Target, a cold-shock protein from Pseudomonadota: MHTRVCVARGSRGRTHRIQHEVIKDMQYGTVKWFNDAKGFGFISPEDGSADVFVHFSAINAKGFRSLQEGQRVSYQLTQGPKGAQASEVTIAAEA

Starting minibinder: SPHPYPGSVAAALGGMSFAELLDILRFVRDSGLPLDIRRAIVVNFKPFLRYARRNREELSREELRLLERSMRVLEEIERQVEEEERAERQ

Folding the sequences together gives this model.
Amino acid sequence: MHTRVCVARGSRGRTHRIQHEVIKDMQYGTVKWFNDAKGFGFISPEDGSADVFVHFSAINAKGFRSLQEGQRVSYQLTQGPKGAQASEVTIAAEA
Amino acid sequence: SPHPYPGSVAAALGGMSFAELLDILRFVRDSGLPLDIRRAIVVNFKPFLRYARRNREELSREELRLLERSMRVLEEIERQVEEEERAERQ
């Protein structure tokens, strides 16, 4: 089972009983929608894969953590055997 | 957490709590959001909630209560999506 959740906890997981790579791949996407009051939204990945849920805590920014529709972002997606791990969502330069 | 190994359910949630998840799901159910957003919520969270229930020994009593409520709310959202998708095919 796999849930794609982006969380800005400032880090990579520390689970090392099995060989876990903390961060695997940087991906890029465009913010499809973001609700400021509830602090969540979706990223549409540039590679065409399924929309990725983003919680405001995954946004790597100082101050108010929010995204706007149409912003290009980078984020980290680590696939584990039991679901998604926290990723650092960062506003990216326009392509 | 002071533990070096977060539980597998906690890892899948990242920094979000079950209370925050339930609040988000209730908002999605009640706020008239676009159909594709509601569908995306179902796609993203149905596998996770099933996984969390299968691993309920990792959860506190309160987290399990919130999980059960979250599953019920997600089912309501899923019904909304199914009904509206059927109506769109008319």
């Amino acid at each position: 089972m796999h849930t794609r959740v982006c969380v800005a906890r400032g880090s990579r997981g520390r689970t090392h009983r099995i060989q876990h790579e903390v961060i695997k791949d940087m991906q890029y996407g465009t913010v499809k929608w973001f609700n400021d009051a509830k602090g969540f939204g979706f990223i549409s990945p540039e590679d065409g894969s399924a929309d990725v849920f983003v919680h405001f805590s995954a946004i790597n920014a100082k101050g108010f953590r929010s995204l706007q529709e149409g912003q290009r972002v980078s984020y980290q997606l680590t696939q584990g055997p039991k679901g998604a791990q926290a990723s650092e969502v960062t506003i990216a330069a326009e392509a | 957490s002071p533990h070096p190994y977060p539980g597998s359910v906690a890892a899948a949630l990242g920094g979000m709590s079950f209370a925050e998840l339930l609040d988000i799901l209730r908002f999605v159910r009640d706020s008239g959001l676009p159909l594709d957003i509601r569908r995306a919520i179902v796609v993203n969270f149905k596998p996770f909630l099933r996984y969390a229930r299968r691993n309920r020994e990792e959860l506190s009593r309160e987290e399990l209560r919130l999980l059960e409520r979250s599953m019920r709310v997600l089912e309501e959202i899923e019904r909304q999506v199914e009904e509206e998708e059927r109506a769109e095919r008319q």

All structures and effects on binding here are computational predictions, and none has been measured.

## Candidate 1

Computed against the starting design, Pro4 to Arg with Ala40 to Trp is negative for binding. Loop position 4 has no lasting target contact with either side chain. In helix 3, Ala40 rests against the target's Phe42, while Trp40 also reaches Phe53, and the binder docks differently. The large indole may not fit the original arrangement, though neither mutation is tested alone. The starting design remains the baseline.

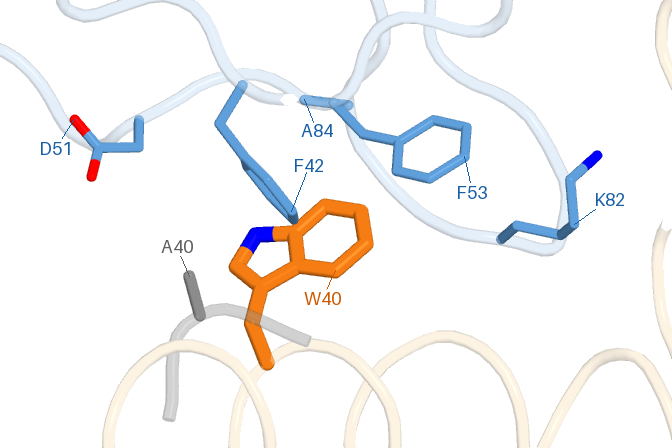
Ala40 to Trp near the target's Phe42 and Phe53, with the old side chain gray, the new one orange and target residues blue. The close-ups each come from a single predicted structure, whose polar contacts are dashed; only those that persist from model to model count as bonds in the text.

## Candidate 2

Relative to the baseline, Leu13 to Tyr with Ile37 to Lys raises predicted affinity. Loop residue Leu13 has no stable contact, whereas Tyr13 lies against the target's Phe53 and Gln85 and makes a backbone hydrogen bond to Ser57. In helix 3, Lys37 keeps the isoleucine's contact with target Trp33 but loses Phe42.

The pose shifts, adding backbone hydrogen bonds from binder Ser8 and Phe48 to target Lys82 and from Gly14 to Ser57, while binder Phe27 leaves target Asn35. The newly engaged loop plausibly explains the gain, but the mutations are not separated. Both carry forward.

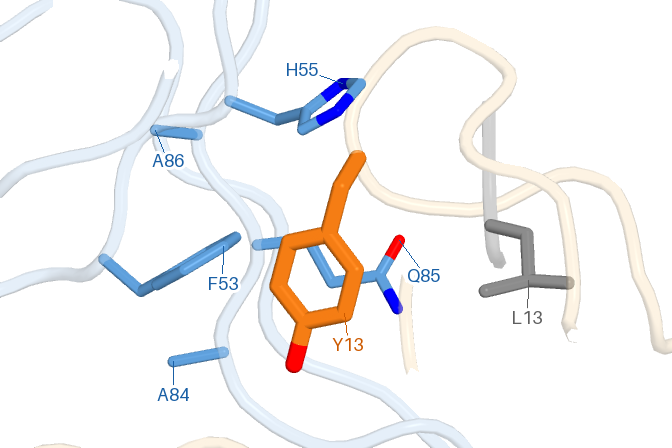
Leu13 to Tyr near the target's Phe53, Ala84 and Gln85, with the old binder overlaid on the new pose.

## Candidate 3

The variant with Ala12 to Arg and Lys37 back to Ile gains predicted affinity. Loop residue Ala12 only brushes the target's Lys82 and Gln85, while Arg12 forms a backbone hydrogen bond to Lys82. Ile37 again touches both Trp33 and Phe42, aromatic target residues that should suit a hydrocarbon side chain.

Binder Val9 now bonds to Lys82 in place of Ser8, Tyr13 hydrogen-bonds to the target's Ala84 backbone, and Phe27 returns to Asn35. The bonds from Tyr13 and Gly14 to target Ser57 disappear. Either mutation could drive the gain, and both enter the baseline.

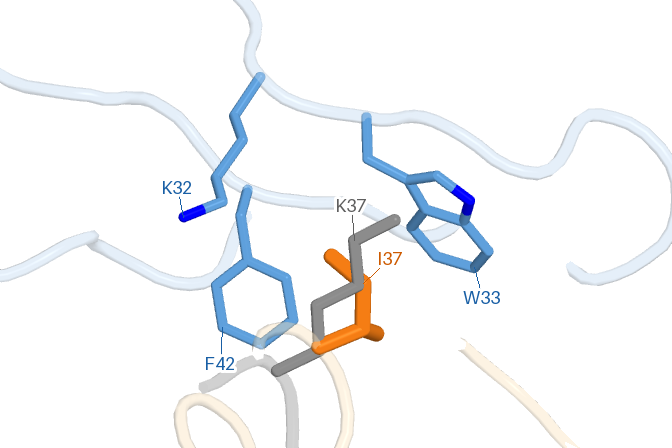
Lys37 to Ile beside the target's Lys32, Trp33 and Phe42.

## Candidate 4

The computed annotation for Phe27 to Met is strongly affinity-reducing. From helix 2, Phe27 covers the target's Asn35, Lys38 and Phe40. Methionine keeps Lys38 and Phe40 but misses Asn35. Both side chains are hydrophobic, so this patch probably prefers the broad, rigid face of a ring. Phe27 stays.

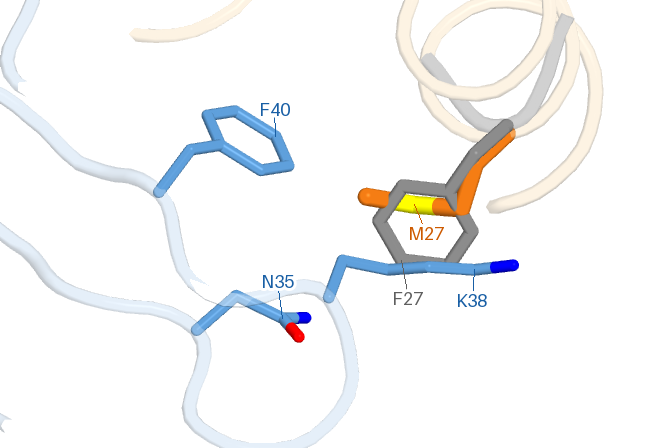
Phe27 to Met beside the target's Asn35, Lys38 and Phe40.

## Candidate 5

Computed against the baseline, Ile24 to Val with Pro47 to Tyr is strongly negative for binding. In the baseline, Ile24 in helix 2 sits against the target's Phe40, and Pro47 in helix 3 skims the Pro81 to Gly83 loop. The variant cannot be placed reliably, so its contacts are unknown. Valine might leave a gap, or tyrosine might crowd the loop. Neither is kept.

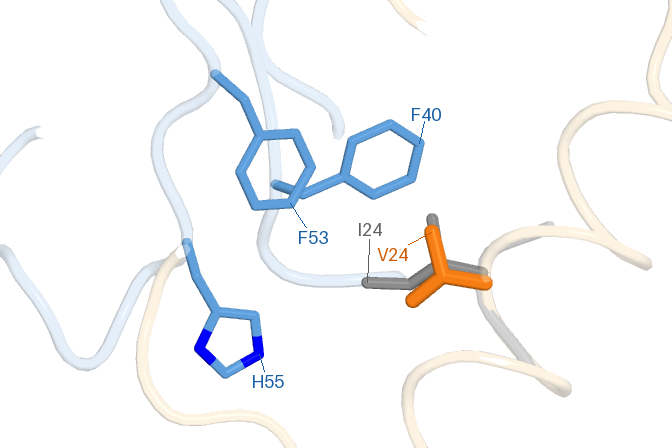
Ile24 to Val near the target's Phe40, Phe53 and His55, with the variant overlaid on the baseline pose.

## Candidate 6

Ala10 to Val with Arg53 to Tyr keeps predicted affinity about at baseline. Position 10, in helix 1, only grazes the target's Lys82 with either residue, and binder position 53, in helix 3, makes no consistent contact before or after. Both seem too peripheral for these changes to matter, and neither is adopted.

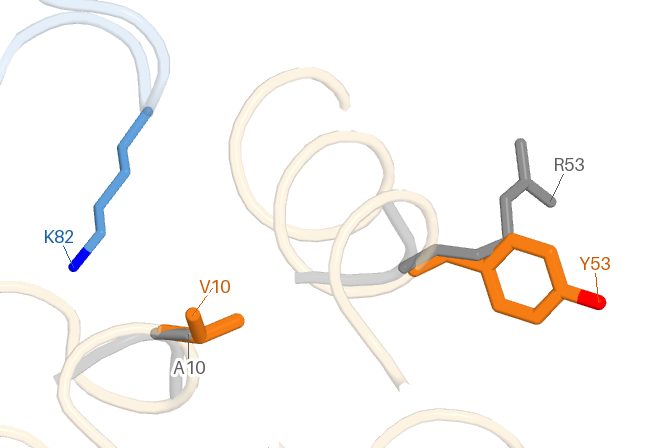
Ala10 to Val and Arg53 to Tyr, shown with the target's Lys82.

## Candidate 7

The Tyr13 to Ile variant loses much of its predicted affinity. In the binder's loop, Tyr13 contacts the target's Phe53 and Gln85 and hydrogen-bonds to the Ala84 backbone. Isoleucine retains only Gln85, and a renewed backbone bond from binder Gly14 to target Ser57 does not compensate. Tyrosine's reach and hydroxyl likely matter, as both isoleucine and the original leucine lack them. Tyr13 stays.

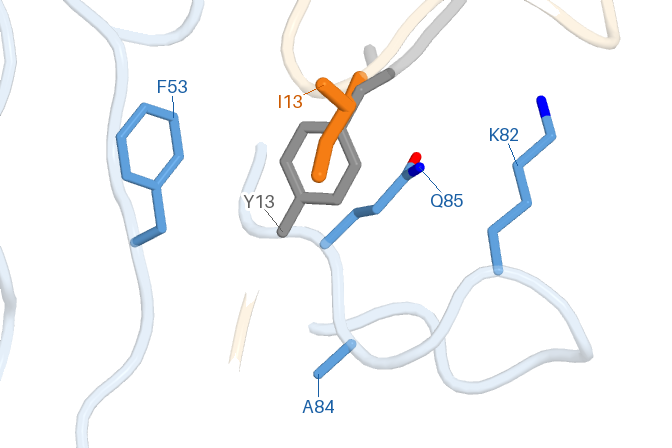
Tyr13 to Ile among the target's Phe53, Lys82, Ala84 and Gln85.

## Candidate 8

The computed annotation for Ile41 to Phe with Asn44 to Asp is strongly affinity-reducing. Both sit in helix 3, where Ile41 meets the target's Phe42 and Phe53, and Asn44 touches Phe53 and hydrogen-bonds to the backbone of Asp51 and Phe53. No trustworthy pose emerges for the variant. Aspartate lacks asparagine's amide donor and would put negative charge near Asp51, while phenylalanine may be too bulky. Either could be responsible, and the baseline stands.

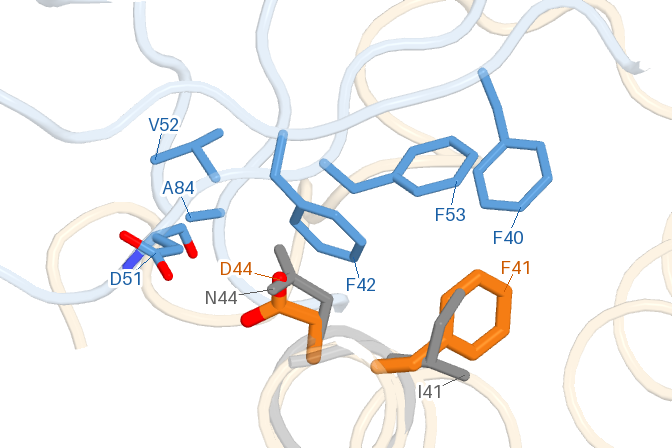
Asn44 to Asp and Ile41 to Phe near the target's Phe42, Asp51 and Phe53, with the variant overlaid on the baseline pose.

## Candidate 9

Computed against the baseline, Gly14 to Ala is positive for binding. In the binder's loop, glycine hardly reaches the target's Gln85, whereas alanine makes a backbone hydrogen bond to it and settles against Phe53. Binder Ile24 also gains contact with Phe53 as Tyr13 gives it up. The added methyl group probably fills a small space and restrains a flexible loop. Ala14 joins the baseline.

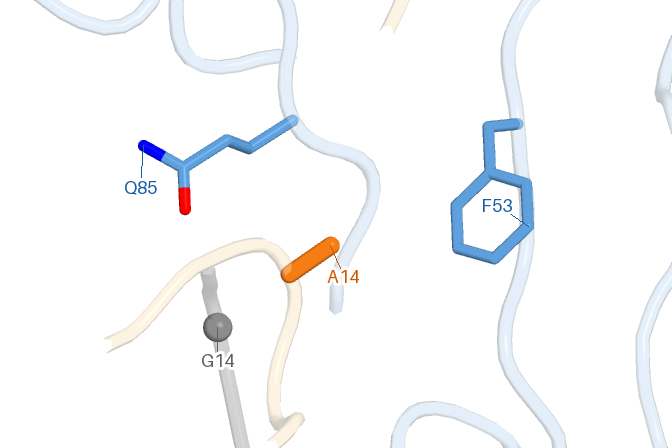
Gly14 to Ala beside the target's Phe53 and Gln85.

## Candidate 10

Glu20 to Gln leaves predicted affinity near baseline. This helix 2 position has only glancing contact with the target's His55, whether acid or amide. Its charge appears to contribute little, and Glu20 is retained.

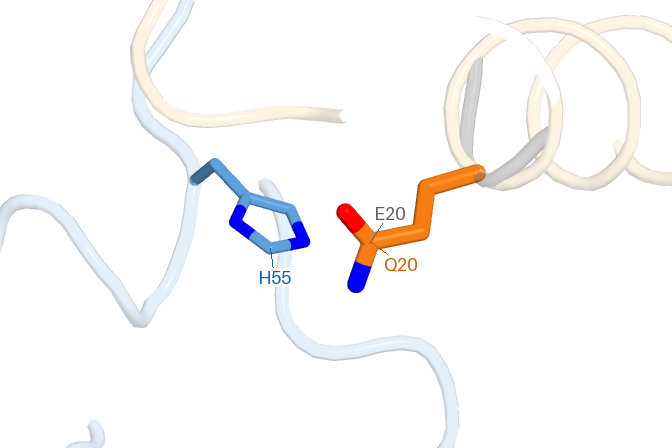
Glu20 to Gln beside the target's His55.

## Candidate 11

The Ile41 to Thr variant roughly keeps its predicted affinity. From helix 3, Ile41 now contacts the target's Phe40, Phe42 and Phe53, while the smaller, polar threonine just grazes Phe42. Meanwhile binder Tyr13 regains Phe53, and Ile37 reaches target Lys32. These adjustments may offset the lost packing, so even a well-connected residue can be replaceable. The baseline keeps Ile41.

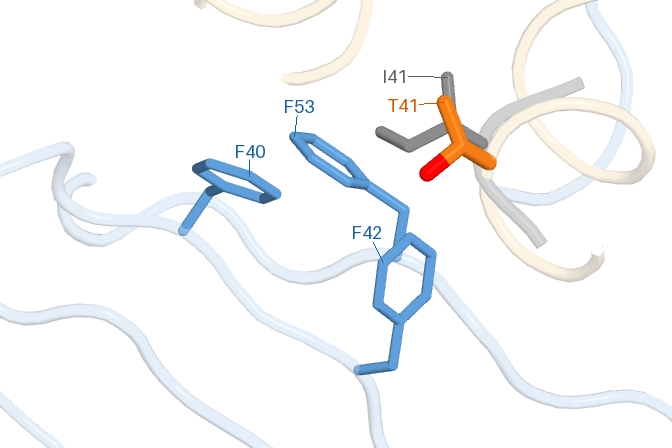
Ile41 to Thr facing the target's Phe40, Phe42 and Phe53.

## Candidate 12

The computed annotation for Leu33 to Glu with Ile37 to Met is affinity-reducing. Binder loop residue Leu33 leans on the target's Trp33, which glutamate scarcely touches. In helix 3, methionine preserves the contacts of Ile37 with Trp33 and Phe42. Lost hydrophobic cover on the tryptophan is the likelier cause, although an effect of methionine cannot be excluded. Neither mutation carries forward.

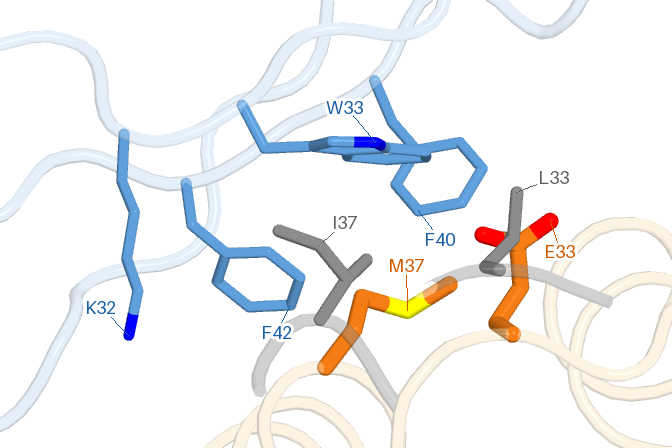
Ile37 to Met and Leu33 to Glu near the target's Lys32, Trp33 and Phe42.

## Candidate 13

Computed against the baseline, Ile41 to Thr with Glu88 to Leu is essentially flat for binding. Thr41 again trades close packing with the target's Phe40, Phe42 and Phe53 for a faint touch on Phe42, and binder Ile37 again picks up target Lys32. Position 88, in helix 4, has no persistent contact either way. The result matches Thr41 alone, suggesting that the leucine adds nothing. The baseline is unchanged.

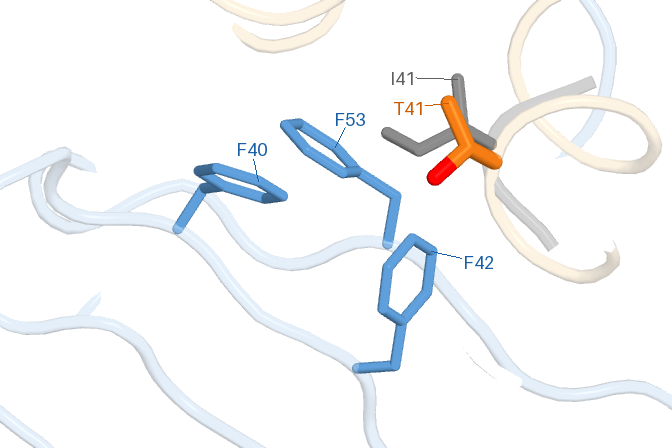
Ile41 to Thr, shown with the target's Phe40, Phe42 and Phe53.

## Candidate 14

Relative to the baseline, Glu20 to Pro with Phe45 to Tyr sharply lowers predicted affinity. Glu20 lies at the fringe of the target's His55, and Phe45, in helix 3, rests against Phe53. The variant's placement is too uncertain to assign contacts. Since glutamine is tolerated at position 20, lost charge is an unlikely cause. Proline may distort helix 2, or tyrosine's hydroxyl may fit poorly in a nonpolar site. Both are dropped.

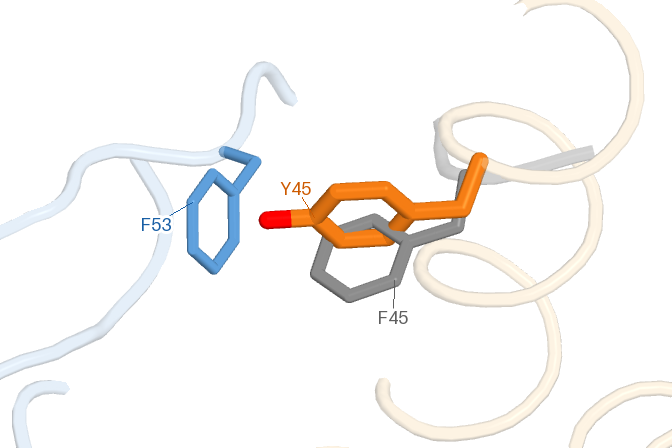
Phe45 to Tyr near the target's Phe53, with the variant overlaid on the baseline pose.

## Candidate 15

The variant with Ile37 to Val and Phe45 to Leu, both in helix 3, loses a great deal of predicted affinity. Val37 still meets the target's Trp33 and Phe42, but Leu45 fails to hold the phenylalanine's contact with Phe53. Binder Ile24 also leaves Phe53, while Tyr13 returns to it. The contacts point to the missing ring at position 45, though the shorter valine may contribute. The baseline holds.

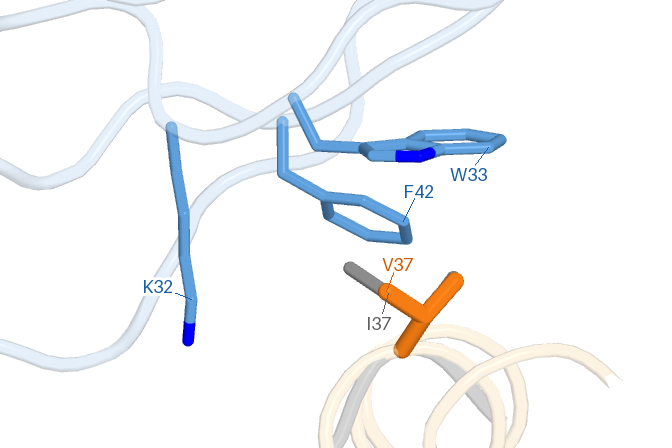
Ile37 to Val beside the target's Lys32, Trp33 and Phe42.

## Candidate 16

The computed annotation for Phe27 to Thr is affinity-reducing. Like methionine at this helix 2 position, threonine keeps the target's Lys38 and Phe40 but loses Asn35, again suggesting that the ring covers the patch best. The drop is milder than with methionine, though from a different baseline, and the contacts do not explain the difference. Phe27 stays.

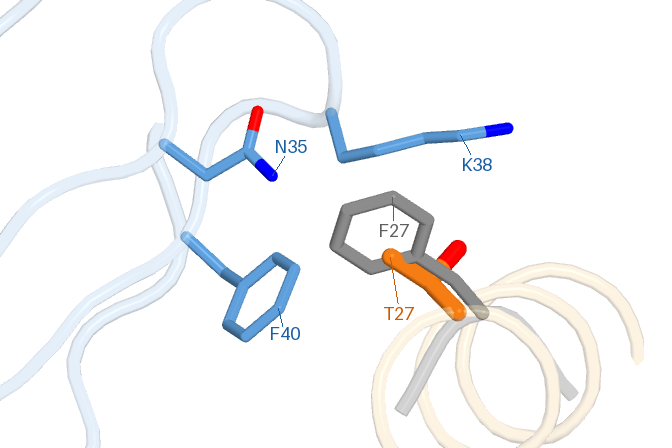
Phe27 to Thr beside the target's Asn35, Lys38 and Phe40.

## Candidate 17

Computed against the baseline, Ile37 to Gln with Pro47 to Asp is strongly negative for binding. Polar Gln37 keeps the target's Trp33 but loses Phe42, and Asp47 gives up proline's light contact with the Pro81 to Gly83 loop. Between them in helix 3, Asn44 loses its hydrogen bonds to the target's Asp51 and Phe53 backbone. Lys37 also lacks Phe42 in an improved candidate, so the broken bonds may matter more. Neither mutation is isolated or kept.

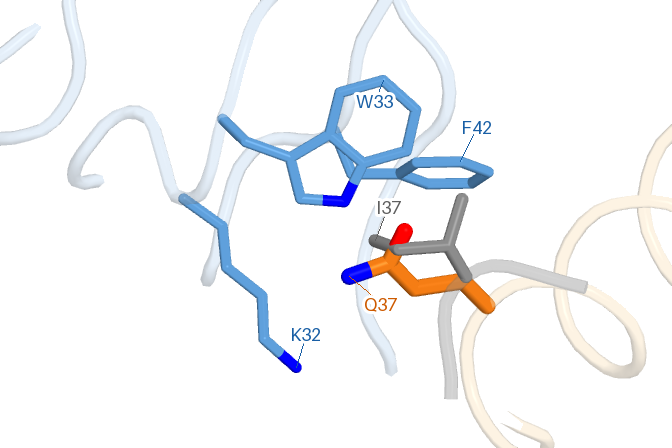
Ile37 to Gln beside the target's Lys32, Trp33 and Phe42.

## The resulting design

Candidate 9 is the best overall, with a confidently modelled interface and far better predicted binding than the start. It differs from the start by Ala12 to Arg, Leu13 to Tyr and Gly14 to Ala.

Final sequence: SPHPYPGSVAARYAGMSFAELLDILRFVRDSGLPLDIRRAIVVNFKPFLRYARRNREELSREELRLLERSMRVLEEIERQVEEEERAERQ

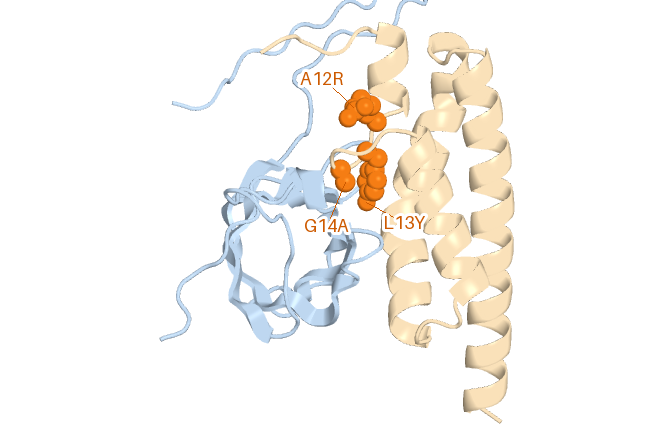
The final complex, with the target pale blue, the binder pale orange and side chains that differ from the start as orange spheres.

## What the target wants

The predictions favor nonpolar cover over the target's aromatic strand residues Trp33, Phe40, Phe42 and Phe53, bordered by hydrogen bonds. Single mutations give the clearest support, favoring binder Phe27 over the target's Asn35, Lys38 and Phe40, Tyr13 reaching the Ala84 backbone, and a small alanine at position 14 against Phe53.

Paired mutations more tentatively favor hydrophobic Leu33 and Ile37 on the target's Trp33, aromatic Phe45 on Phe53, the Asn44 amide against the target backbone, and Arg12, whose bond to Lys82 uses its backbone. Salt bridges from binder Asp23 and Asp36 to target Lys38 and Lys32 are present but untested.

Binder positions 10, 20, 41, 53 and 88 tolerate some change without predicted gain. The predictions disfavor removing the ring at 13 or 27 and, less certainly, bulky aromatics at 40 or 41, acids at 33 or 44, proline at 20, and replacing Phe45 or Pro47.